Scientist: The target is bacterial ribosome-binding factor A: MSKRPKMLASVVREVIAPVLRECPRACGVVAITEVEVSSDFSYATVYVSSLHELDLAMAFLEERLPQLKRALGQIRRRRIPELRFRKDPRAERGARLDALLG

The starting binder is a nanobody, numbered sequentially along its chain: QLQLVESGGGLVQPGGSLRLSCEASGFTFSDHPMYWYRQAPGKQRELVAFIFSSGSILYADSVKGRFTISRDNAKNTVYLQMNSLRPEDTAIYYCVTDIYRGGDLESYWGKGTPVTVSS

Structure prediction before any mutation:
């Protein structure tokens, strides 16, 4: 039971990864740093980082949400968690530190 | 041949307004996002506003509430309405799109239109 959320997190990551290649060039490198699935499988929280324009990368993923839900549904035949995107707090801290040191 | 041609820049006093236009050709305008960058002398380029082909919009925090991006797919044109202009908005403003070519996503830039906000 405890490893089913980790397995779903891995599936979510595999579904999202190809779509990240279509992120606007203004974002630079965009990555999923973590996926956390709630214990009741209602939500999958996807933490996102990018070299530049993290808000744009977040908006892009929201625009692609129907495509991502469809792709997730094709792989997982059972209940699909609600996808939520959040900024990786380490990326925000790292960007702030780089600006101070630059 | 892909082209992005900006116009509407100029000299304006603080608190004033300008409307930039960017006419696009050589690609299917309605299928592509459009965005405005700016670059002030000695500074890095920064994103100002982005409009998806769907019409969804994102603004840089520094311009929210003052600038409005819009598009007219019938005219292949994207606009930037700039209100309440400040000296820090002084920059060359570029129209940009991303085009997928041969397996690569490439950015295409106009030549830019200068905007000066000064007393």
């Amino acid at each position: 039971m405890s490893k089913r959320p980790k397995m779903l997190a891995s599936v979510v990551r595999e579904v999202i990864a190809p779509v990240l290649r279509e992120c606007p060039r203004a974002c630079g490198v965009v990555a999923i740093t973590e996926v956390e699935v709630s214990s009741d499988f209602s939500y999958a929280t996807v933490y996102v980082s990018s070299l530049h324009e993290l808000d744009l990368a977040m908006a892009f993923l929201e625009e692609r949400l129907p495509q991502l839900k469809r792709a997730l549904g094709q792989i997982r035949r059972r209940r699909i968690p609600e996808l939520r995107f959040r900024k990786d707090p380490r990326a925000e801290r790292g960007a702030r530190l780089d600006a101070l040191l630059g | 041949q892909l082209q992005l041609v900006e116009s509407g820049g100029g000299l304006v006093q603080p608190g004033g307004s300008l409307r930039l236009s960017c006419e696009a050709s050589g690609f299917t305008f309605s299928d592509h996002p459009m965005y405005w960058y700016r670059q002030a002398p000695g500074k890095q380029r920064e994103l100002v506003a982005f409009i998806f082909s769907s019409g969804s919009i994102l603004y840089a925090d520094s311009v929210k509430g003052r600038f409005t991006i819009s598009r007219d797919n019938a005219k292949n044109t994207v606009y930037l309405q700039m209100n309440s202009l400040r000296p820090e908005d002084t920059a060359i403003y570029y129209c940009v799109t991303d085009i997928y070519r041969g397996g690569d996503l490439e950015s295409y830039w106009g030549k830019g239109t200068p905007v000066t906000v000064s007393s």

All structures and binding effects here are computed predictions that experiments would have to confirm.

What happens with the nanobody mutations Tyr35 to Met in CDR1 and Ser56 to Tyr in CDR2?

Colleague: The variant is less likely to bind, by the model, so the starting design remains the baseline. One mutation removes an aromatic ring, and the other puts one in place of a small polar side chain. Neither design can be placed reliably on the target, so contacts cannot explain the difference.

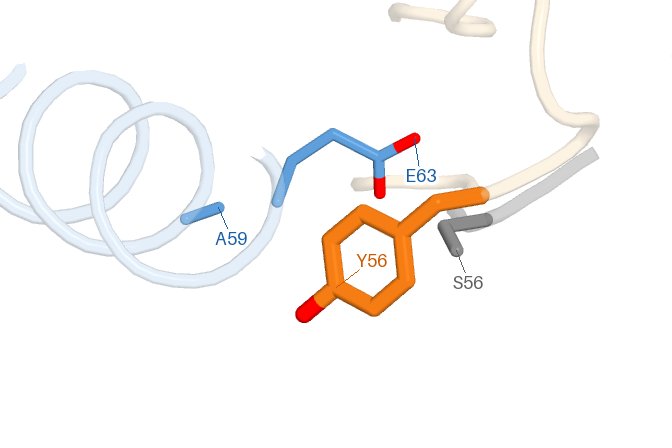
Binder Ser56 to Tyr is shown with target Ala59 and Glu63, with the old side chain gray, the new one orange and target residues blue. These views use one predicted model apiece and draw its polar contacts as dashes; some don't hold up in repeat predictions, and the text doesn't count them.

Scientist: What about Tyr35 to Ala, together with Phe50 to Glu in CDR2?

Colleague: The modelled interface deteriorates. Again there is no dependable binding arrangement to inspect. Losing two aromatic rings and adding a charge may remove useful packing surface, but that is an inference from chemistry alone.

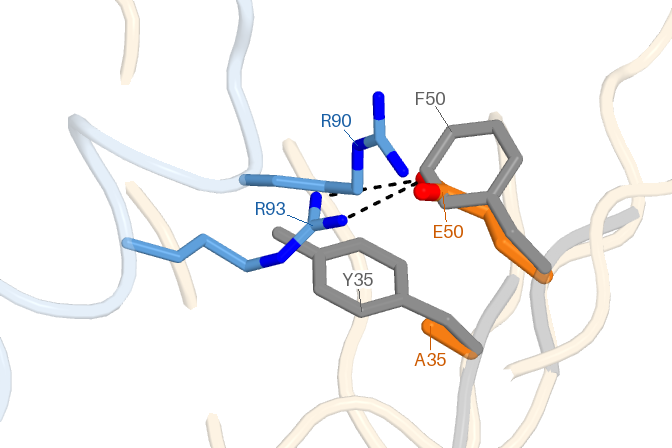
Binder Phe50 to Glu and Tyr35 to Ala appear with target Arg90 and Arg93, with the old binder laid onto the new pose.

Scientist: And Pro33 to Ser in CDR1, with Ser54 to His in CDR2?

Colleague: By the model, this pair also makes binding less likely. Serine loosens a backbone that proline restrains, while histidine adds bulk to CDR2. The nanobody's position stays uncertain, and neither mutation can be singled out.

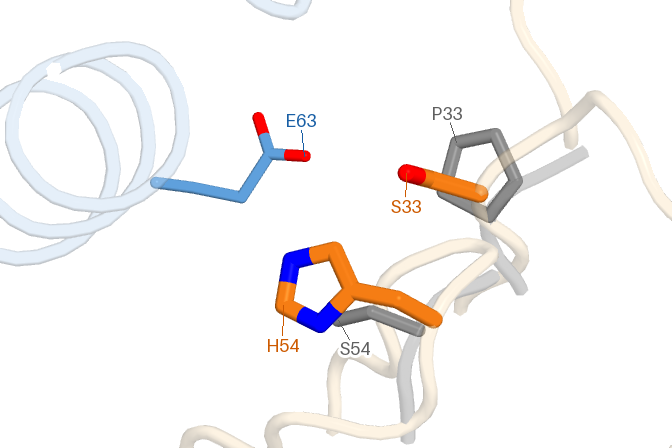
Binder Ser54 to His and Pro33 to Ser are shown with target Glu63.

Scientist: How does Leu58 to Phe in CDR2 fare alongside Leu105 to Ile in CDR3?

Colleague: The modelled interface deteriorates, and both are left behind. The two positions stay hydrophobic but change shape, one gaining a ring and the other branching closer to the backbone. Without a credible pose, I cannot tie either change to a contact.

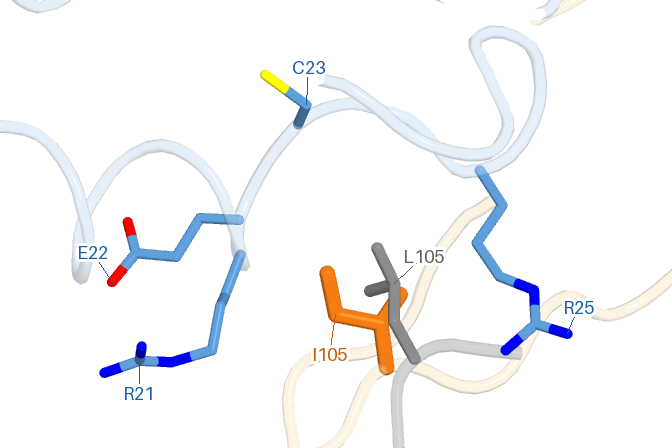
Binder Leu105 to Ile is shown with target Arg21, Glu22, Cys23 and Arg25.

Scientist: What does Leu105 to Pro do by itself?

Colleague: It leaves the nanobody about as likely to bind, by the model, so the baseline is still the starting design. Proline should restrict the motion of CDR3, but no well-defined complex emerges with either residue.

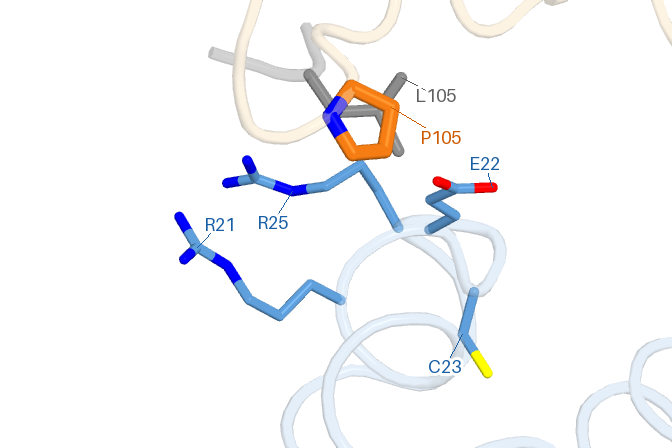
Binder Leu105 to Pro is shown with target Arg21, Glu22, Cys23 and Arg25.

Scientist: What about Tyr100 to Ile and Asp104 to Glu, both in CDR3?

Colleague: The modelled interface improves, and this variant becomes the baseline. The nanobody now adopts a definite position, with its Ile100 resting against target Glu22. Glutamate has a short hydrocarbon stretch beneath its charged tip, which may suit a compact hydrophobic neighbor. Binder Glu104 keeps the negative charge on a longer side chain but makes no lasting target contact. Since the mutations arrive together, the credit belongs to the pair.

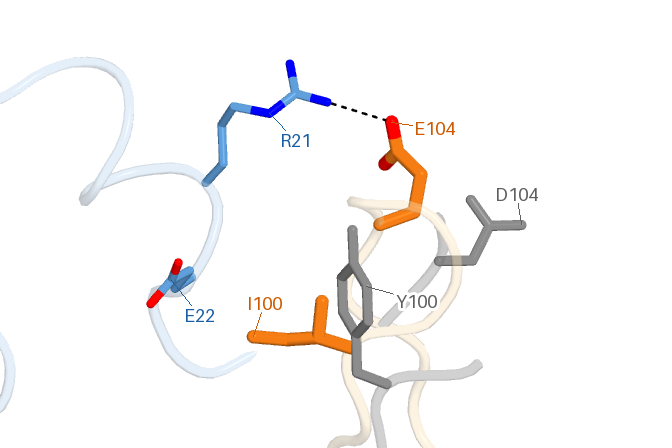
Binder Tyr100 to Ile and Asp104 to Glu appear with target Arg21 and Glu22.

Scientist: From that baseline, what follows from Leu58 to Phe and Ile100 to Leu?

Colleague: The predicted likelihood of binding is about the same, and neither is kept. Binder Leu58 lies against target Asp55, and the larger phenylalanine also reaches target Leu56. Meanwhile, leucine at binder position 100 loses isoleucine's steady contact with target Glu22. A gain in one loop may offset a loss in the other.

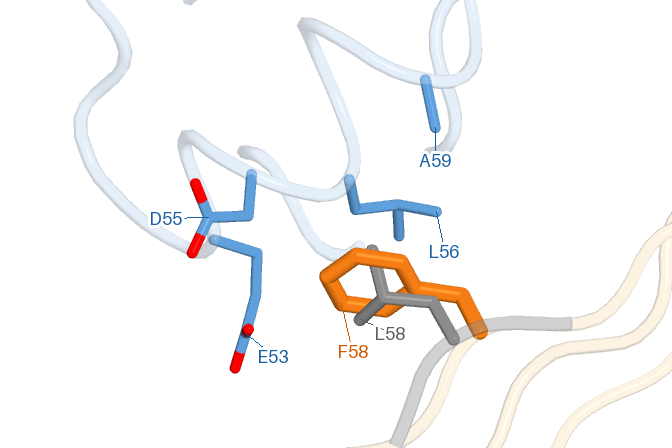
Binder Leu58 to Phe is shown with target Glu53, Asp55, Leu56 and Ala59.

Scientist: Suppose Ile100 to Leu comes with Glu104 to Pro instead?

Colleague: That variant is less likely to bind, by the model. The pose becomes uncertain, along with the contact that binder Ile100 makes with target Glu22. Binder Glu104 has no persistent contact to lose, so proline might act by bending the loop unfavorably. The leucine could also contribute, now without Phe58 to compensate.

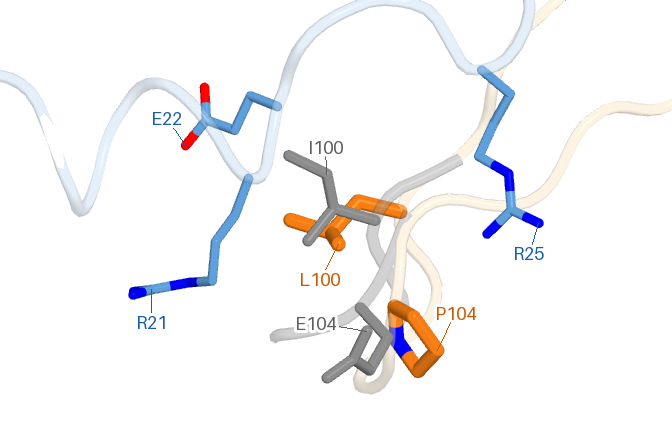
Binder Ile100 to Leu and Glu104 to Pro appear with target Arg21, Glu22 and Arg25.

Scientist: What about Phe52 to Lys in CDR2, with Leu105 to Gln?

Colleague: The modelled interface deteriorates sharply. In the baseline, binder Phe52 nestles against Leu56, Ala59, Phe60 and Glu63, a largely hydrophobic patch on a target helix. Binder Leu105 leans on target Glu22 and Arg25, and its backbone hydrogen bonds to that arginine. The variant has no reliable placement. Lysine would bring a charge to the greasy patch, and glutamine would make the second contact more polar, so both could be costly.

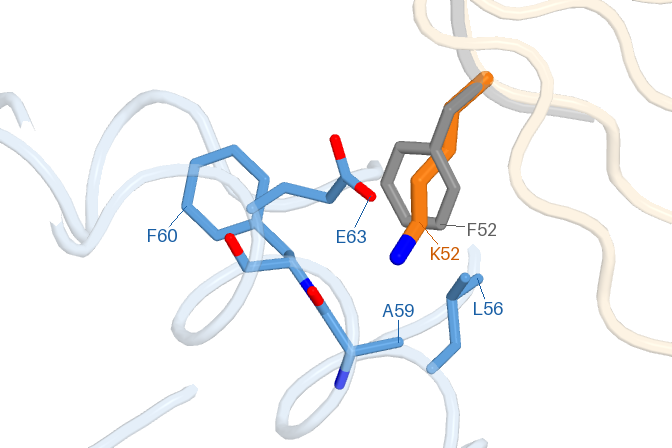
Binder Phe52 to Lys appears with target Leu56, Ala59, Phe60 and Glu63, with the variant laid onto the earlier design's pose.

Scientist: And Phe52 to Ile, paired with Ser54 to Arg?

Colleague: Binding is far less likely, by the model, and the defined pose is again lost. Isoleucine is hydrophobic, but it may not cover the helix as the broad phenylalanine ring does. Binder Ser54 hydrogen bonds to target Glu63, and although arginine could in principle pair with that glutamate, it may be too long for the space. Either mutation, or both, could be responsible.

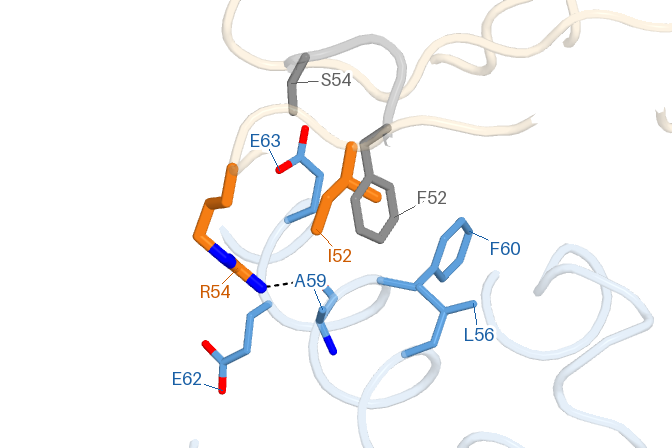
Binder Phe52 to Ile and Ser54 to Arg appear with target Leu56, Ala59, Phe60, Glu62 and Glu63.

Scientist: What does Leu105 to Pro do on the baseline carrying Ile100 and Glu104?

Colleague: Here the modelled interface improves, and Pro105 joins the baseline. Proline keeps the packing against target Glu22 and Arg25. However, the backbone hydrogen bond from position 105 disappears, and binder Asp98 no longer packs against target Arg25, so the contacts do not explain the gain. Proline may stiffen a loop shape that is useful only once Ile100 and Glu104 are present, which would fit its neutral effect in the starting design.

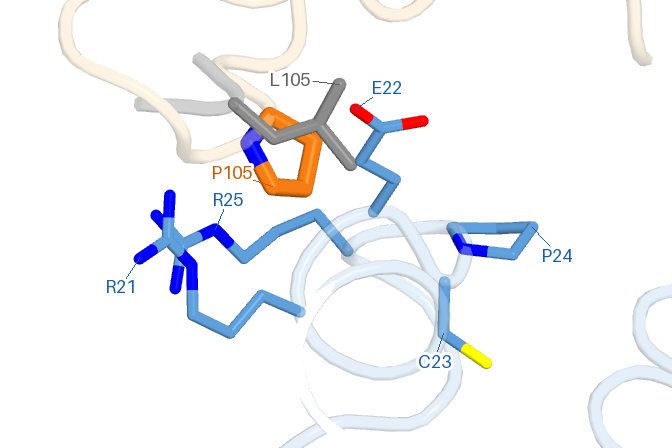
Binder Leu105 to Pro is shown with target Arg21, Glu22, Cys23, Pro24 and Arg25.

Scientist: How about Tyr35 to Met, with Glu106 to Arg in CDR3?

Colleague: The variant is more likely to bind, by the model, and both mutations carry forward. Binder Tyr35 only grazes target Ala26, while Met35 has no consistent contact, and neither does the old or new residue at 106. Elsewhere, binder Leu58 gains packing against target Leu56, and binder Tyr37 loses its contact with target Ala26. That suggests a small shift in seating. The charge reversal might also suit the acidic residues of this target site, though no salt bridge appears.

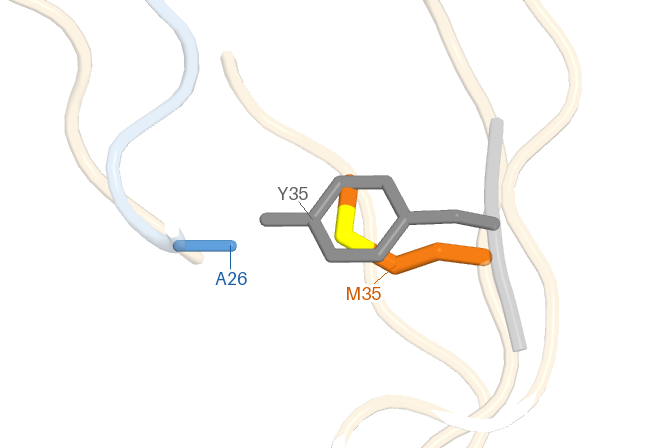
Binder Tyr35 to Met is shown with target Ala26.

Scientist: What happens with His32 to Asn in CDR1 and Arg101 to Ile in CDR3?

Colleague: The modelled interface improves, making this the new baseline. Neither position holds a steady contact with the target before or after, so there is no direct explanation. An effect on loop conformation is possible, especially as position 101 adjoins binder Ile100.

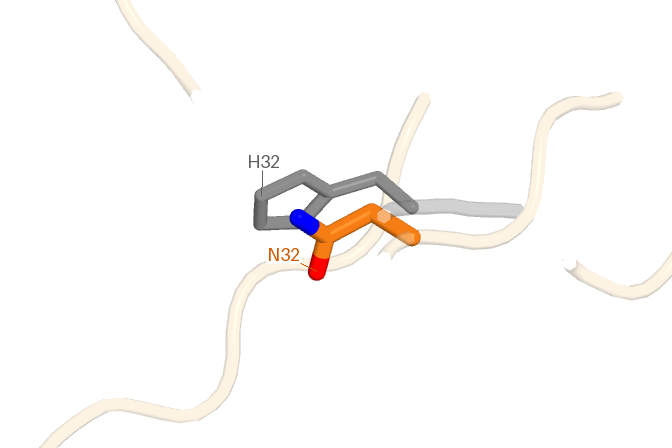
Binder His32 to Asn is shown with no target residue near enough to draw.

Scientist: And Ile101 to Glu, with Glu104 to Tyr?

Colleague: By the model, the chance of binding is essentially unchanged, so the baseline stands. Binder position 101 still does not engage the target. Binder Glu104 just brushes target Arg21 in this baseline, whereas tyrosine packs against it. Aromatic rings often sit well against arginine, but the fuller contact brings no net benefit in this pair.

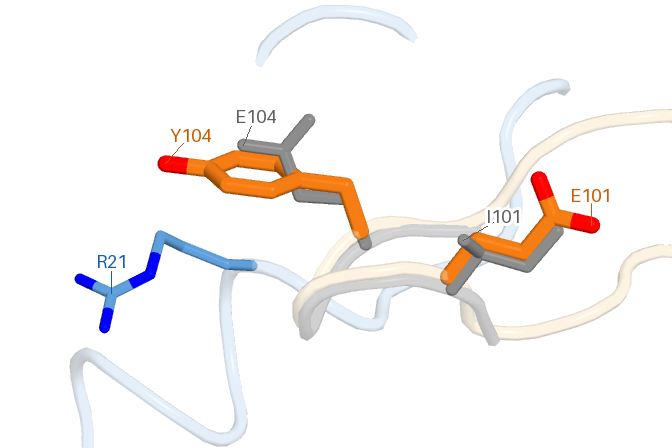
Binder Glu104 to Tyr and Ile101 to Glu appear with target Arg21.

Scientist: What about Asp98 to Glu and Gly103 to Asp, both in CDR3?

Colleague: The modelled interface deteriorates greatly. In the current baseline, binder Asp98 hydrogen bonds to the backbone of target Arg25 and once more packs against that residue. Binder Gly103 lightly touches target Arg21 and Glu22. After the mutations, the nanobody has no settled position. Glutamate's extra carbon may spoil the hydrogen bond geometry, while replacing glycine may restrict the turn and put a negative charge near target Glu22. These effects cannot be separated here.

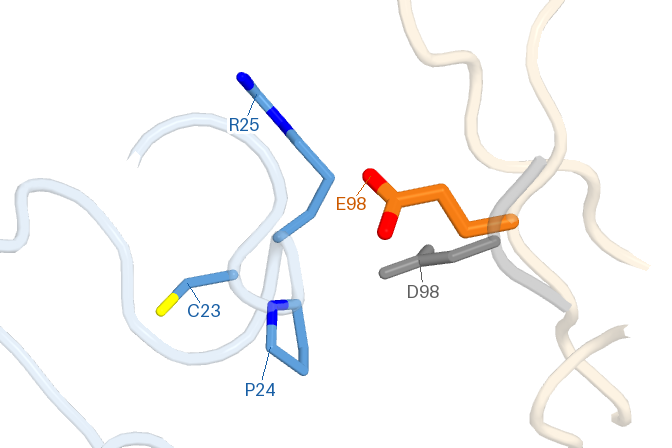
Binder Asp98 to Glu appears with target Cys23, Pro24 and Arg25, with the variant laid onto the earlier design's pose.

Scientist: How do Pro105 to Leu and Arg106 to Glu fare, restoring two starting residues?

Colleague: The variant is much less likely to bind, by the model, and is not kept. Leucine, like proline, sits against target Glu22 and Arg25, and it even restores the backbone hydrogen bond to the latter. Either residue at binder position 106 only skims target Arg25. Farther away, binder Leu58 loses contact with target Ala59. These modest changes hardly explain so large a drop. Loop rigidity and charge may matter, in keeping with the earlier variants that introduce Pro105 and Arg106.

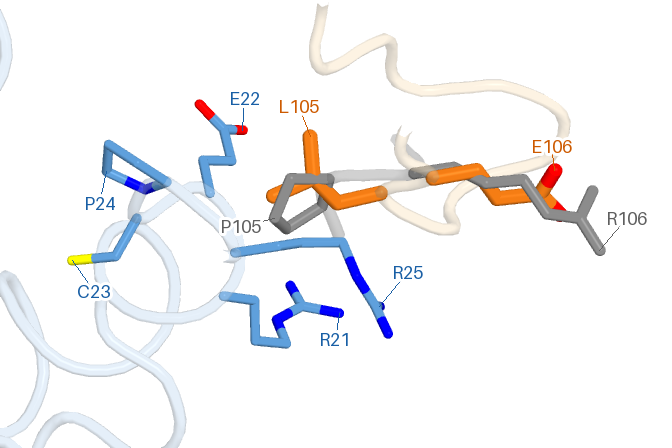
Binder Pro105 to Leu and Arg106 to Glu appear with target Arg21, Glu22, Cys23, Pro24 and Arg25.

Scientist: Which design comes out best overall?

Colleague: It carries His32 to Asn, Tyr35 to Met, Tyr100 to Ile, Arg101 to Ile, Asp104 to Glu, Leu105 to Pro and Glu106 to Arg. By the model, it is far more likely to bind than the starting design, although confidence in its interface is only moderate.

Its sequence is: QLQLVESGGGLVQPGGSLRLSCEASGFTFSDNPMMWYRQAPGKQRELVAFIFSSGSILYADSVKGRFTISRDNAKNTVYLQMNSLRPEDTAIYYCVTDIIIGGEPRSYWGKGTPVTVSS

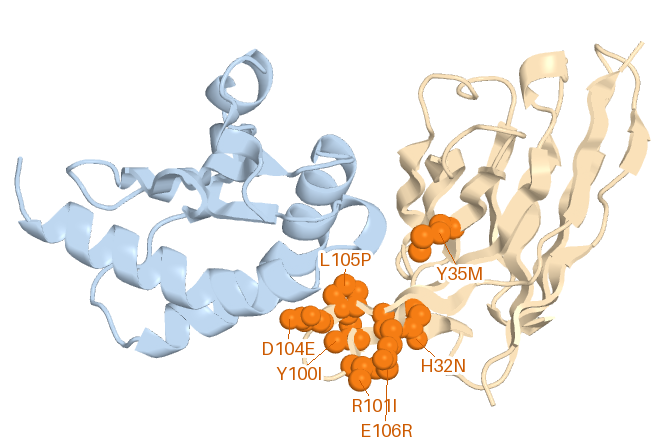
The whole final complex shows the target in pale blue and the binder in pale orange, with side chains that differ from the start as orange spheres.

Scientist: So what does this target want from a binder?

Colleague: The predictions favor a hydrophobic CDR2 surface edged by small polar residues. Aromatic Phe52 covers target Leu56, Ala59, Phe60 and Glu63. Binder Phe50 meets target Pro24 and Leu56, and binder Leu58 lies against target Asp55, Leu56 and Ala59. The nanobody's Ser54 and Ser56 hydrogen bond to target Glu63, while its framework Leu47 rests on target Glu53.

In CDR3, they favor the short Asp98 for hydrogen bonding to the backbone of target Arg25, branched Ile100 against target Glu22, and rigid Pro105 against target Glu22 and Arg25. Binder Asn32, Met35, Ile101, Glu104 and Arg106 come from favorable pairs but make little direct contact, so their individual value is unknown.

The predictions disfavor the variants that replace the binder's Phe52 ring, enlarge its Ser54 or Ser56, lengthen Asp98 while replacing Gly103, combine Leu100 with Pro104, or undo Pro105 and Arg106 together. Each of those warnings rests on paired mutations, so it is firmer for the combination than for any single residue.